Mutations at the interface between an antibody Fv and Dtur_1444

The starting design is an antibody Fv that sits against a helical stretch and neighbouring loop near the C terminus of Dtur_1444, a putative regulatory protein from Dictyoglomus turgidum. No experiment underlies the structures or binding outcomes described here; all are predictions.

Target sequence: MKLINIGFGNMVVSSRIVAIISPDSAPIKRFLSDAKTRNELIDATYGRKTRAVLVLDSGHIVLSALHPETIAARIEGGDKEEESS

Starting design: VH: EVQLQESGPSLVKPSQTLSLTCSVTGDSVTSRTWSWIRKFPGNKLEYMGYIRRSGIIYYHPSLKSRISITRDTSKNQYYLQLNSVTTEDTATYYCARGLGYYWGQGTSVTVSS VL: DIVLTQSPATLSVTPGDSVSLSCRASQSDVEDLHWYQQKSHESPRLLIKYITESASGIPSRFSGSGSGTDFTLSINSVETEDFGMYFCQQQYGKIITFGGGTKLEIK

Co-folded model of the target and the binder:
């Protein structure tokens, strides 16, 4: 189990992330609106521009101000450091 | 243990295509992001691009018109092609796991008539 | 483009000295920063990832710090094996750039 920082000290368990999506399309905006009405939207942007949409295996959606590529690199970087177990 | 080994020509003529191979052992070319990075004379490093485990590719904008990164899963290798080279492409070329978390030995390439 | 300026370009020290290497970003939008060491005739190796995290197998005398535009690699009590080049690398989304390097050499 590896925690990754998704901005402002907020942490997500990396193995619980199903998808990392850019928020730049109309289908994604509807998806986020639907999640918000179900109280399944967690805004971790601290008011900054949303750059990444994290889909968790629980069905919750987490918004981050970090770029998807940065989050993906943090996940992969952690995997490399676990070789000795 | 993961090992990365670059191979290819050490001398390429201007206007030709530079083709390099990275042979990966101890890990799968489809399990990680894999990068190409070069170091110019004078110790300047340039990040050239990568291929993700999914096959999605990124190229540095300054190279976008000339660069190609591909992989062969059956050989566990990935490749760099750089078209229309000039003497300014003379450098040591490294393959790397991730964004540079683990580097190959590097291969020196000179572009000269 | 995010430019990383490393200073000094060359740092001459005696083994046992403690030193700090600077990496300054042209913009405060750096999302991650890493430090690499390259000794003569060797490939670069990762020292510090994500500003402060030591990579596996890196001696504790190496530490990283910083935020915003100012980042520092510290080496407490330099050993003879530490001489070589040091590079910082930043990430901001897809943008990945390296600093120009600091050469650590024996005085």
């Amino acid at each position: 189990m590896k925690l990754i920082n998704i901005g402002f000290g907020n942490m997500v368990v990396s193995s619980r992330i199903v998808a990392i999506i850019s928020p730049d399309s109309a289908p994604i905006k509807r998806f986020l609106s639907d999640a918000k009405t179900r109280n399944e939207l967690i805004d971790a942007t601290y008011g900054r521009k949303t750059r990444a949409v994290l889909v968790l295996d629980s069905g919750h959606i987490v918004l981050s101000a970090l770029h998807p590529e940065t989050i993906a690199a943090r996940i992969e970087g952690g995997d490399k450091e676990e070789e000795s177990s | 243990e993961v090992q990365l080994q670059e191979s290819g020509p050490s001398l390429v003529k201007p206007s030709q295509t530079l083709s390099l191979t990275c042979s990966v052992t101890g890990d799968s070319v489809t399990s990680r992001t894999w990068s190409w990075i070069r170091k110019f004379p004078g110790n300047k490093l340039e990040y050239m691009g990568y291929i993700r485990r999914s096959g999605i590719i990124y190229y540095h904008p300054s190279l976008k018109s000339r660069i190609s990164i591909t992989r062969d899963t059956s050989k566990n290798q990935y490749y760099l092609q750089l078209n229309s080279v000039t003497t300014e492409d003379t450098a040591t070329y490294y393959c790397a796991r991730g964004l540079g978390y683990y580097w190959g030995q590097g291969t020196s390439v000179t572009v000269s008539s | 483009d995010i430019v990383l300026t490393q200073s000094p370009a060359t740092l001459s020290v005696t083994p046992g000295d403690s030193v700090s290497l600077s990496c300054r970003a042209s913009q405060s939008d750096v999302e991650d920063l890493h430090w690499y060491q390259q000794k003569s005739h060797e490939s670069p190796r990762l020292l510090i990832k994500y500003i402060t995290e030591s990579a596996s197998g890196i001696p504790s005398r190496f530490s990283g710090s910083g935020s915003g535009t100012d980042f520092t690699l510290s080496i407490n009590s330099v050993e003879t094996e530490d001489f070589g080049m040091y590079f910082c690398q930043q990430q901001y989304g897809k943008i990945i750039t390296f600093g120009g390097g600091t050469k650590l050499e024996i005085k």

Binder residues carry the prefix VH or VL, and unprefixed residues belong to the target. Numbering is sequential along each chain and follows no antibody scheme.

VL supplies most of the initial interface. VL E31 lies against L66 and hydrogen bonds with H67, T70 and, through its backbone, R74. R74 also pairs with VL D32 and rests against VL Y50. In CDR-L3, VL Q91 and the backbone of VL G93 meet T70, VL Y92 reaches R51 and H67, and VL K94 pairs with E69. Further along the helix, VH R32 and VH T33 engage E76, and VL K49 forms a salt bridge with E81.

Design 1 introduces VL E31->L, VL Y50->R and VL G93->D, and the result is a steep decline in predicted binding. No reliable pose emerges. Leucine cannot make the side-chain hydrogen bonds of VL E31, arginine would face the like charge of R74, and aspartate would sit near the acidic E69. Any of these could be responsible.

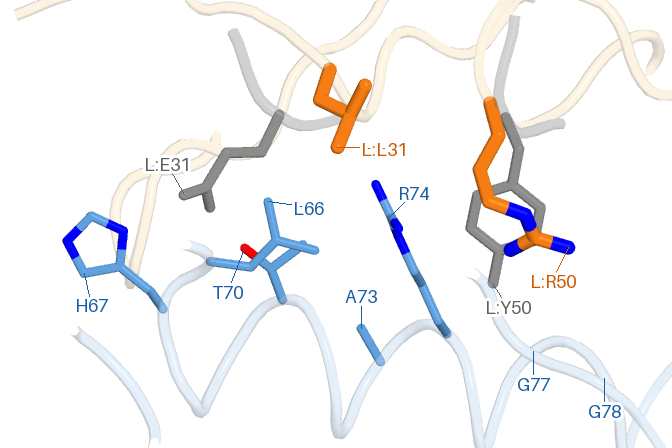
VL E31->L and VL Y50->R laid onto the earlier pose near H67, T70 and R74, with old side chains gray, new ones orange and target residues blue. Dashes in these pictures mark polar contacts in a single prediction; the text follows the consensus of the predictions, so the two can differ.

As far as predicted binding goes, VH L99->A with VL Y92->L (design 2) is highly detrimental. The Fv cannot be placed with confidence. VH L99 only grazes A73, whereas VL Y92 hydrogen bonds to R51 and lies against H67, so losing the tyrosine is the likelier cause, though it is not tested alone.

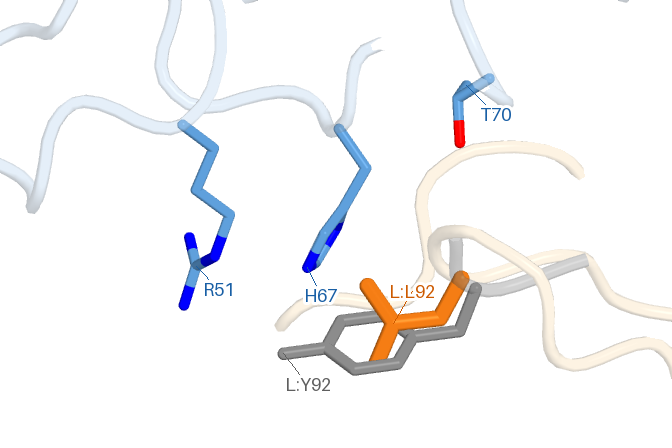
VL Y92->L beside target R51, H67 and T70.

The complex bearing VH Y50->H and VH Y101->L (design 3) is predicted to be far looser than that of the running best, still the starting design. Its binding mode is uncertain. The two tyrosines only brush E69 and G77, respectively, so their contacts do not explain the loss.

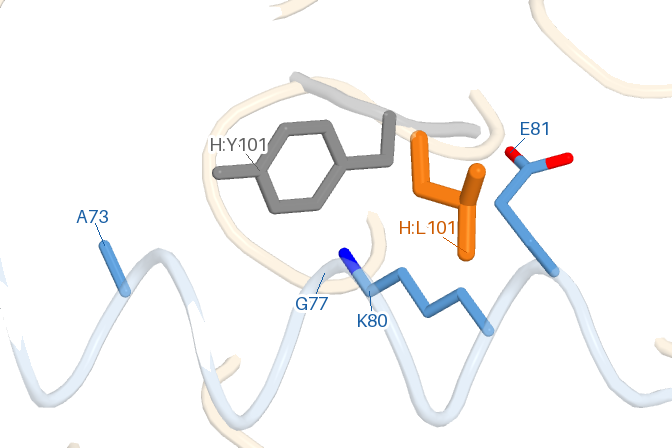
VH Y101->L laid onto the earlier pose near target G77, K80 and E81.

With VH R52->W and VL S56->R (design 4), the complex is expected to form more readily, and this becomes the running best. In CDR-H2, an arginine that hardly reaches E69 gives way to an indole ring lying on E69 and A72. VL R56 only skims E81 and E83. The new packing plausibly outweighs the loss of the VL K49 and VL K94 salt bridges, although neither mutation is isolated.

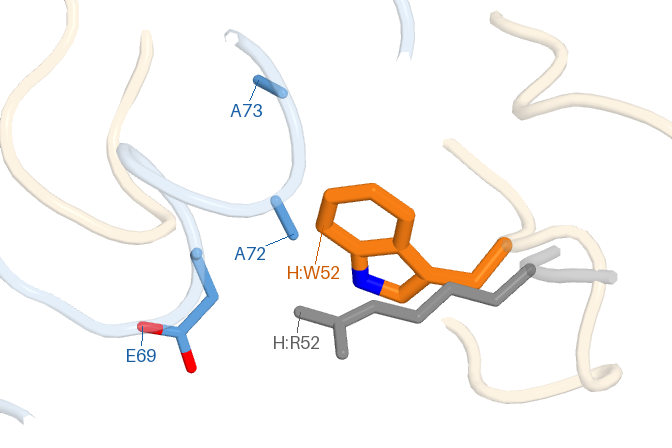
VH R52->W beside target E69, A72 and A73.

Under VH S31->D and VL Q91->R (design 5), the modelled interface becomes stronger, and both are kept. VH position 31 makes no lasting contact before or after. VL R91 retains the contact with T70 and adds A73, while VH L99 settles onto A73 and VL K94 regains its salt bridge with E69. A closer fit along the helix may account for the gain.

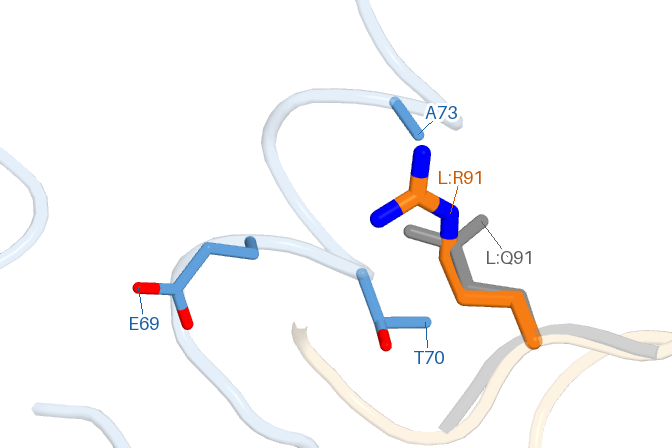
VL Q91->R beside target E69, T70 and A73.

Design 6, the variant VL G93->V, shows a large loss of predicted affinity. The glycine backbone hydrogen bonds to T70, and with valine no dependable pose remains. This point in CDR-L3 probably has little room for a side chain, or needs a backbone conformation that favors glycine.

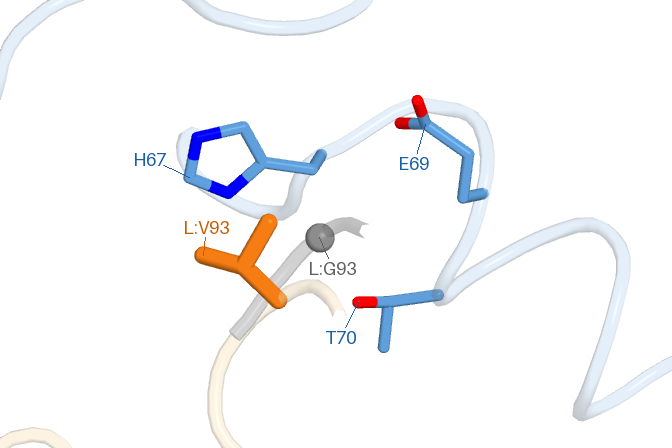
VL G93->V beside target H67, E69 and T70.

Introducing VL K49->R and VL G93->D (design 7) brings a sharp decline in predicted binding. In the running best, the framework lysine pairs with E81 and the glycine bonds to T70; the variant has no well-defined pose. Design 6 suggests that replacing the glycine could be enough to cause this.

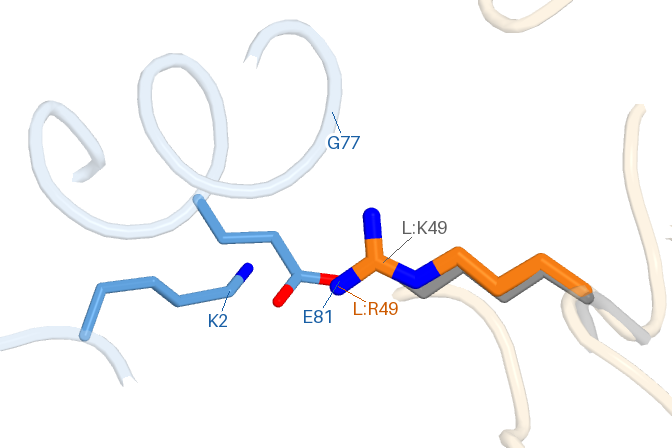
VL K49->R laid onto the earlier pose near target K2, G77 and E81.

For predicted binding, the combination of VH V29->D, VH R32->Y and VH G98->A (design 8) is beneficial, and all three are carried forward. VH D29 forms a salt bridge with K80, where valine had no stable contact. VH Y32 lies against K80, replacing an arginine that had paired with E83, and the methyl of VH A98 adds packing on E76 and E81. VH D31 now engages K80 too, although the contact of VH L99 with A73 and the VL K94 salt bridge lapse. A more acidic CDR-H1 appears to suit the target's lysine.

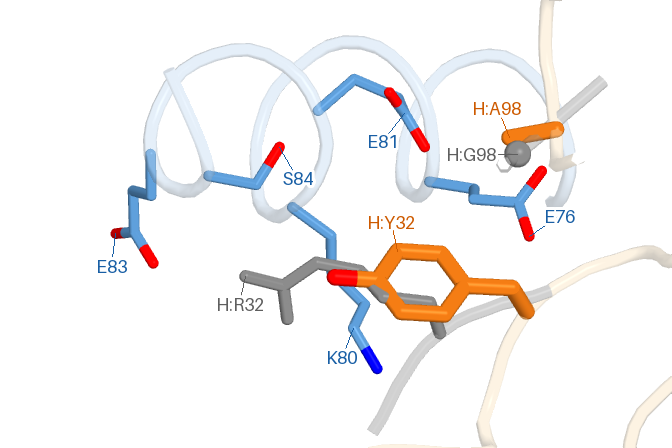
VH R32->Y and VH G98->A beside target E76, K80, E81 and E83.

The complex bearing VH L99->F (design 9) is predicted to be tighter than that of the running best, which it replaces. Leucine only grazes G77, whereas phenylalanine rests on A73, whose small side chain probably leaves room for a ring. VH Y32 gains contact with E81, and VH Y101 with G77 and E82, while a few interactions disappear, including the VH D31 salt bridge.

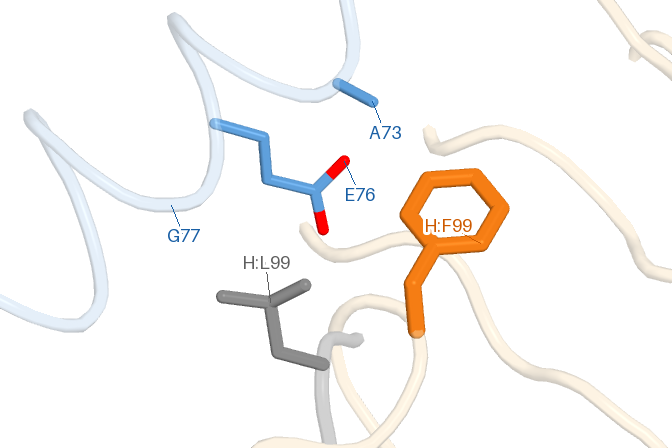
VH L99->F beside target A73, E76 and G77.

With VH D31->G and VL R56->Y (design 10), the complex is expected to form less readily. VH G31 loses the backbone hydrogen bond to K80, and VL Y56 exchanges a hydrogen bond to the E81 backbone for packing on the terminal S85. VH Y101 also lets go of E82, suggesting a poorer hold on the end of the helix.

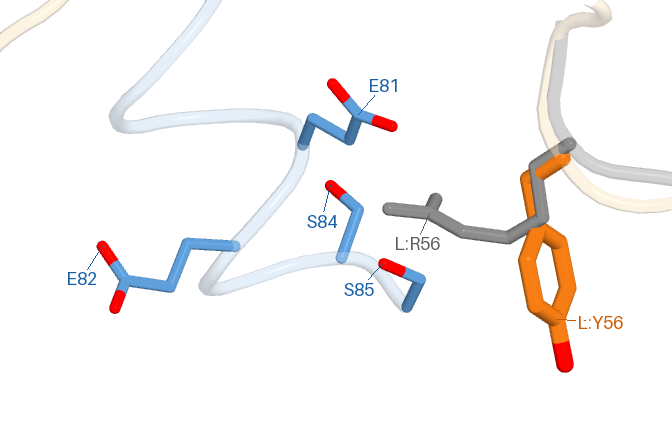
VL R56->Y beside target E81, E82 and S85.

Under VH D29->Q (design 11), the modelled interface becomes weaker. Neutral glutamine cannot maintain the salt bridge with K80 and finds no other steady partner. VH Y32 and VH Y101 also lose contact with E81 and E82, respectively. This single mutation supports a role for the charge pair.

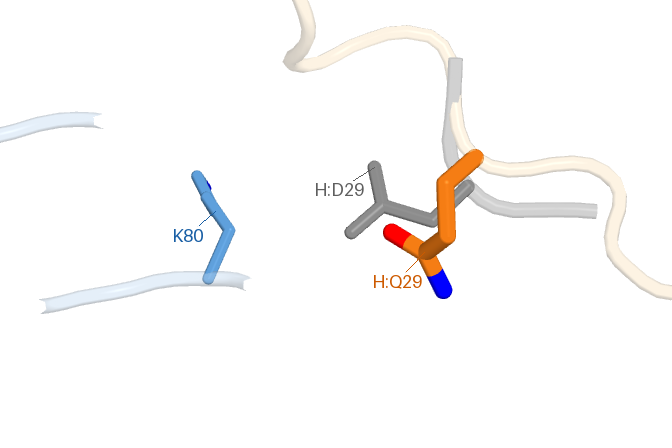
VH D29->Q beside target K80.

Design 12, with VH D29->E, VL G93->A and VL K94->Y, shows a large loss of predicted affinity. VH E29 keeps the charge but scarcely meets K80, so side-chain length may matter too. VL A93 preserves the backbone bond to T70 and presses on H67, and VL Y94 lies on E69 as the lysine does. Nearby, VL Y92 loses its hydrogen bond to R51. The contributions cannot be separated.

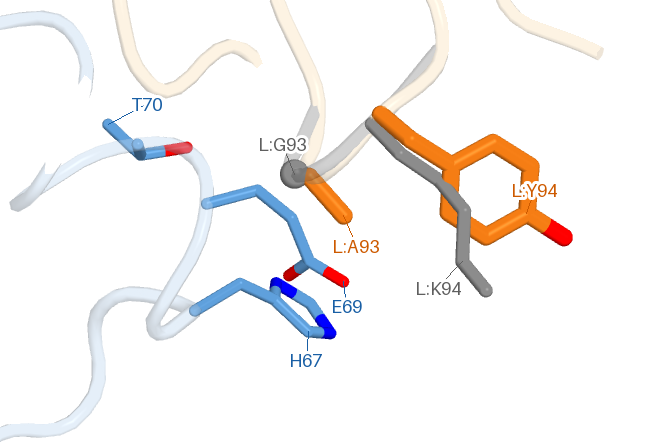
VL G93->A and VL K94->Y beside target H67, E69 and T70.

Introducing VL D32->Y alone (design 13) gives a steep decline in predicted binding. The salt bridge with R74 disappears, the tyrosine makes no stable contact, and VL G93 loses its bond to T70. The aspartate probably both complements R74 and helps seat the neighbouring loop.

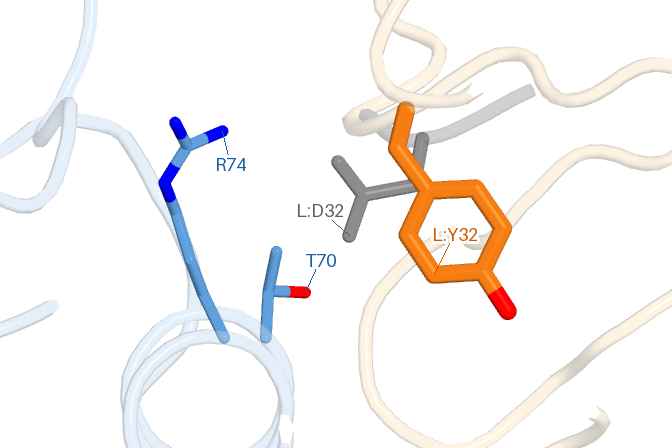
VL D32->Y beside target T70 and R74.

As far as predicted binding goes, VL E31->D with VL K49->R (design 14) is detrimental. VL D31 reproduces the contacts of the glutamate. VL R49, however, gives up the salt bridge that the lysine now makes with E82 and merely brushes G77. Several VH contacts also lapse. This points toward the framework mutation without proving it responsible.

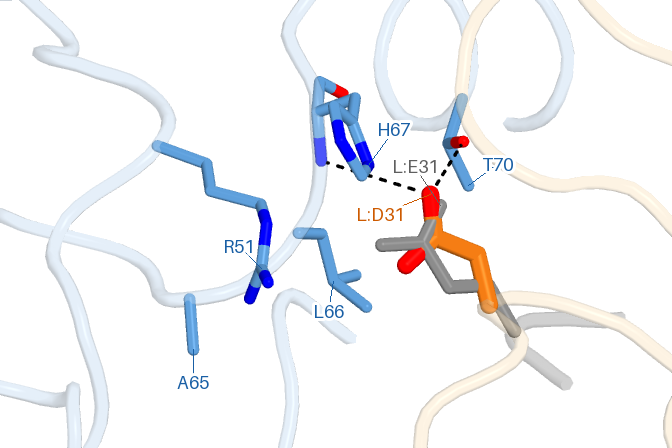
VL E31->D beside target L66, H67 and T70.

The complex bearing VL R91->M (design 15) is predicted to be looser than that of the running best. Methionine touches E69 and A73 as well as T70, the arginine's partner, but the VL G93 hydrogen bond to T70 is lost. Broader packing seemingly does not compensate for that bond, or for a positive charge near E69.

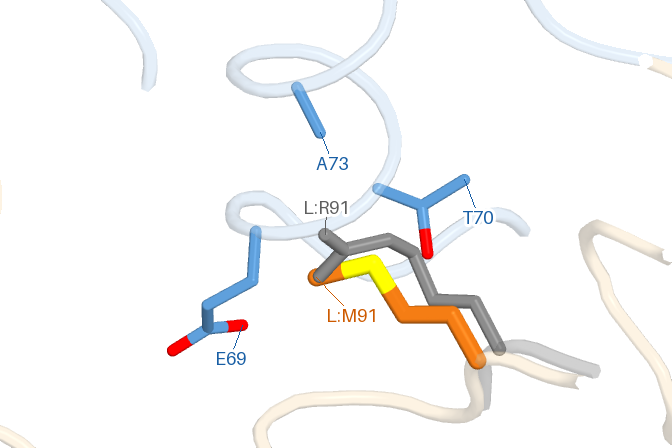
VL R91->M beside target E69, T70 and A73.

With VH R53->K, VH Y101->W and VL R91->L (design 16), the complex is expected to form far less readily. VH K53 avoids the arginine's close approach to the like-charged K80. However, VH W101 keeps only G77, losing E81 and E82, and VL L91 leaves T70 and hardly reaches A73. VH A98 also loses its packing. Losses in both CDR3 loops probably outweigh any relief of repulsion.

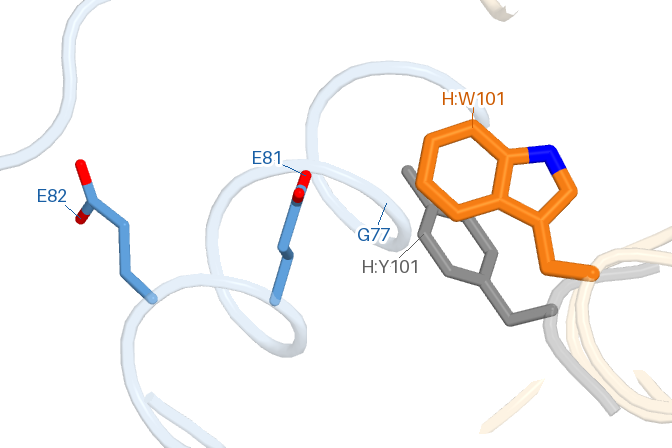
VH Y101->W beside target G77, E81 and E82.

Under VH F99->Y, VL Y50->R and VL G93->N (design 17), the modelled interface becomes much weaker. The original residues contact A73, R74 and T70, respectively, and the variant yields no trustworthy pose. Removing the glycine and placing arginine beside R74 are both plausible causes, so the added hydroxyl at VH position 99 cannot be judged.

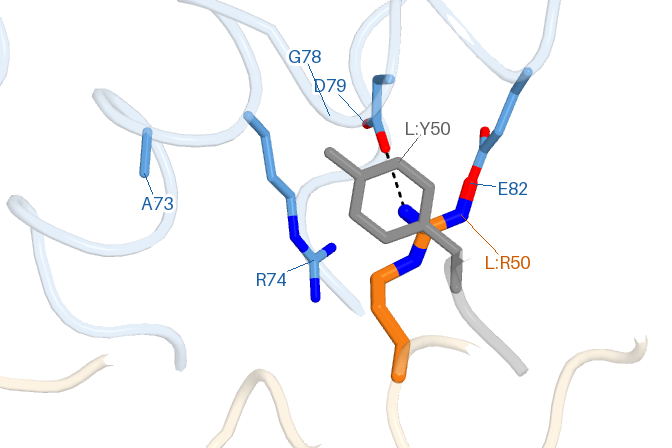
VL Y50->R beside target A73, R74 and G78.

Design 18, the variant VH Y32->D, shows a loss of predicted affinity. The tyrosine lies across K80 and E81. Aspartate forms a salt bridge with K80 but sits close to the acidic E76, and VH D29 and VH D31 lose their own bonds to K80. The new charge pair appears to displace existing interactions while adding repulsion.

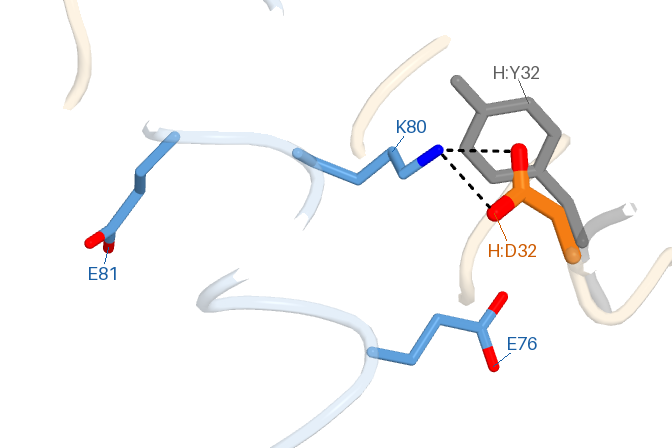
VH Y32->D beside target E76, K80 and E81.

Design 9 is the best overall, with a confidently modelled interface and far better predicted binding than the start. It carries VH V29->D, VH S31->D, VH R32->Y, VH R52->W, VH G98->A, VH L99->F, VL S56->R and VL Q91->R.

Final design: VH: EVQLQESGPSLVKPSQTLSLTCSVTGDSDTDYTWSWIRKFPGNKLEYMGYIWRSGIIYYHPSLKSRISITRDTSKNQYYLQLNSVTTEDTATYYCARAFGYYWGQGTSVTVSS VL: DIVLTQSPATLSVTPGDSVSLSCRASQSDVEDLHWYQQKSHESPRLLIKYITESARGIPSRFSGSGSGTDFTLSINSVETEDFGMYFCQQRYGKIITFGGGTKLEIK

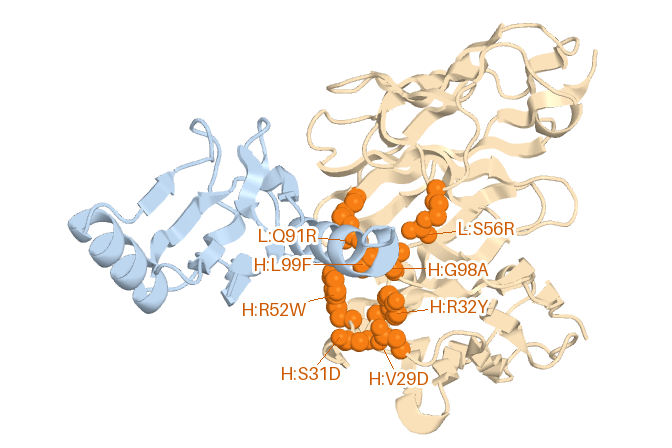
The whole final complex, with the target pale blue, the binder pale orange and side chains that differ from the start as orange spheres.

Against this target, the predictions favor a polar VL anchor around H67, T70 and R74: an acidic residue at VL 31, aspartate at VL 32, arginine at VL 91 and glycine at VL 93. On VH, they favor phenylalanine at VH 99 over A73, and a short acid at VH 29 with tyrosine at VH 32 around K80. Combined mutations lend less direct support to tryptophan at VH 52, alanine at VH 98, lysine at VL 49 and tyrosines at VH 101, VL 50 and VL 92. The predictions argue against adding a side chain at VL 93, removing the acidic partners of R74 or K80, placing another acid near E76, or trading the backbone hydrogen bond to T70 for more hydrophobic contact.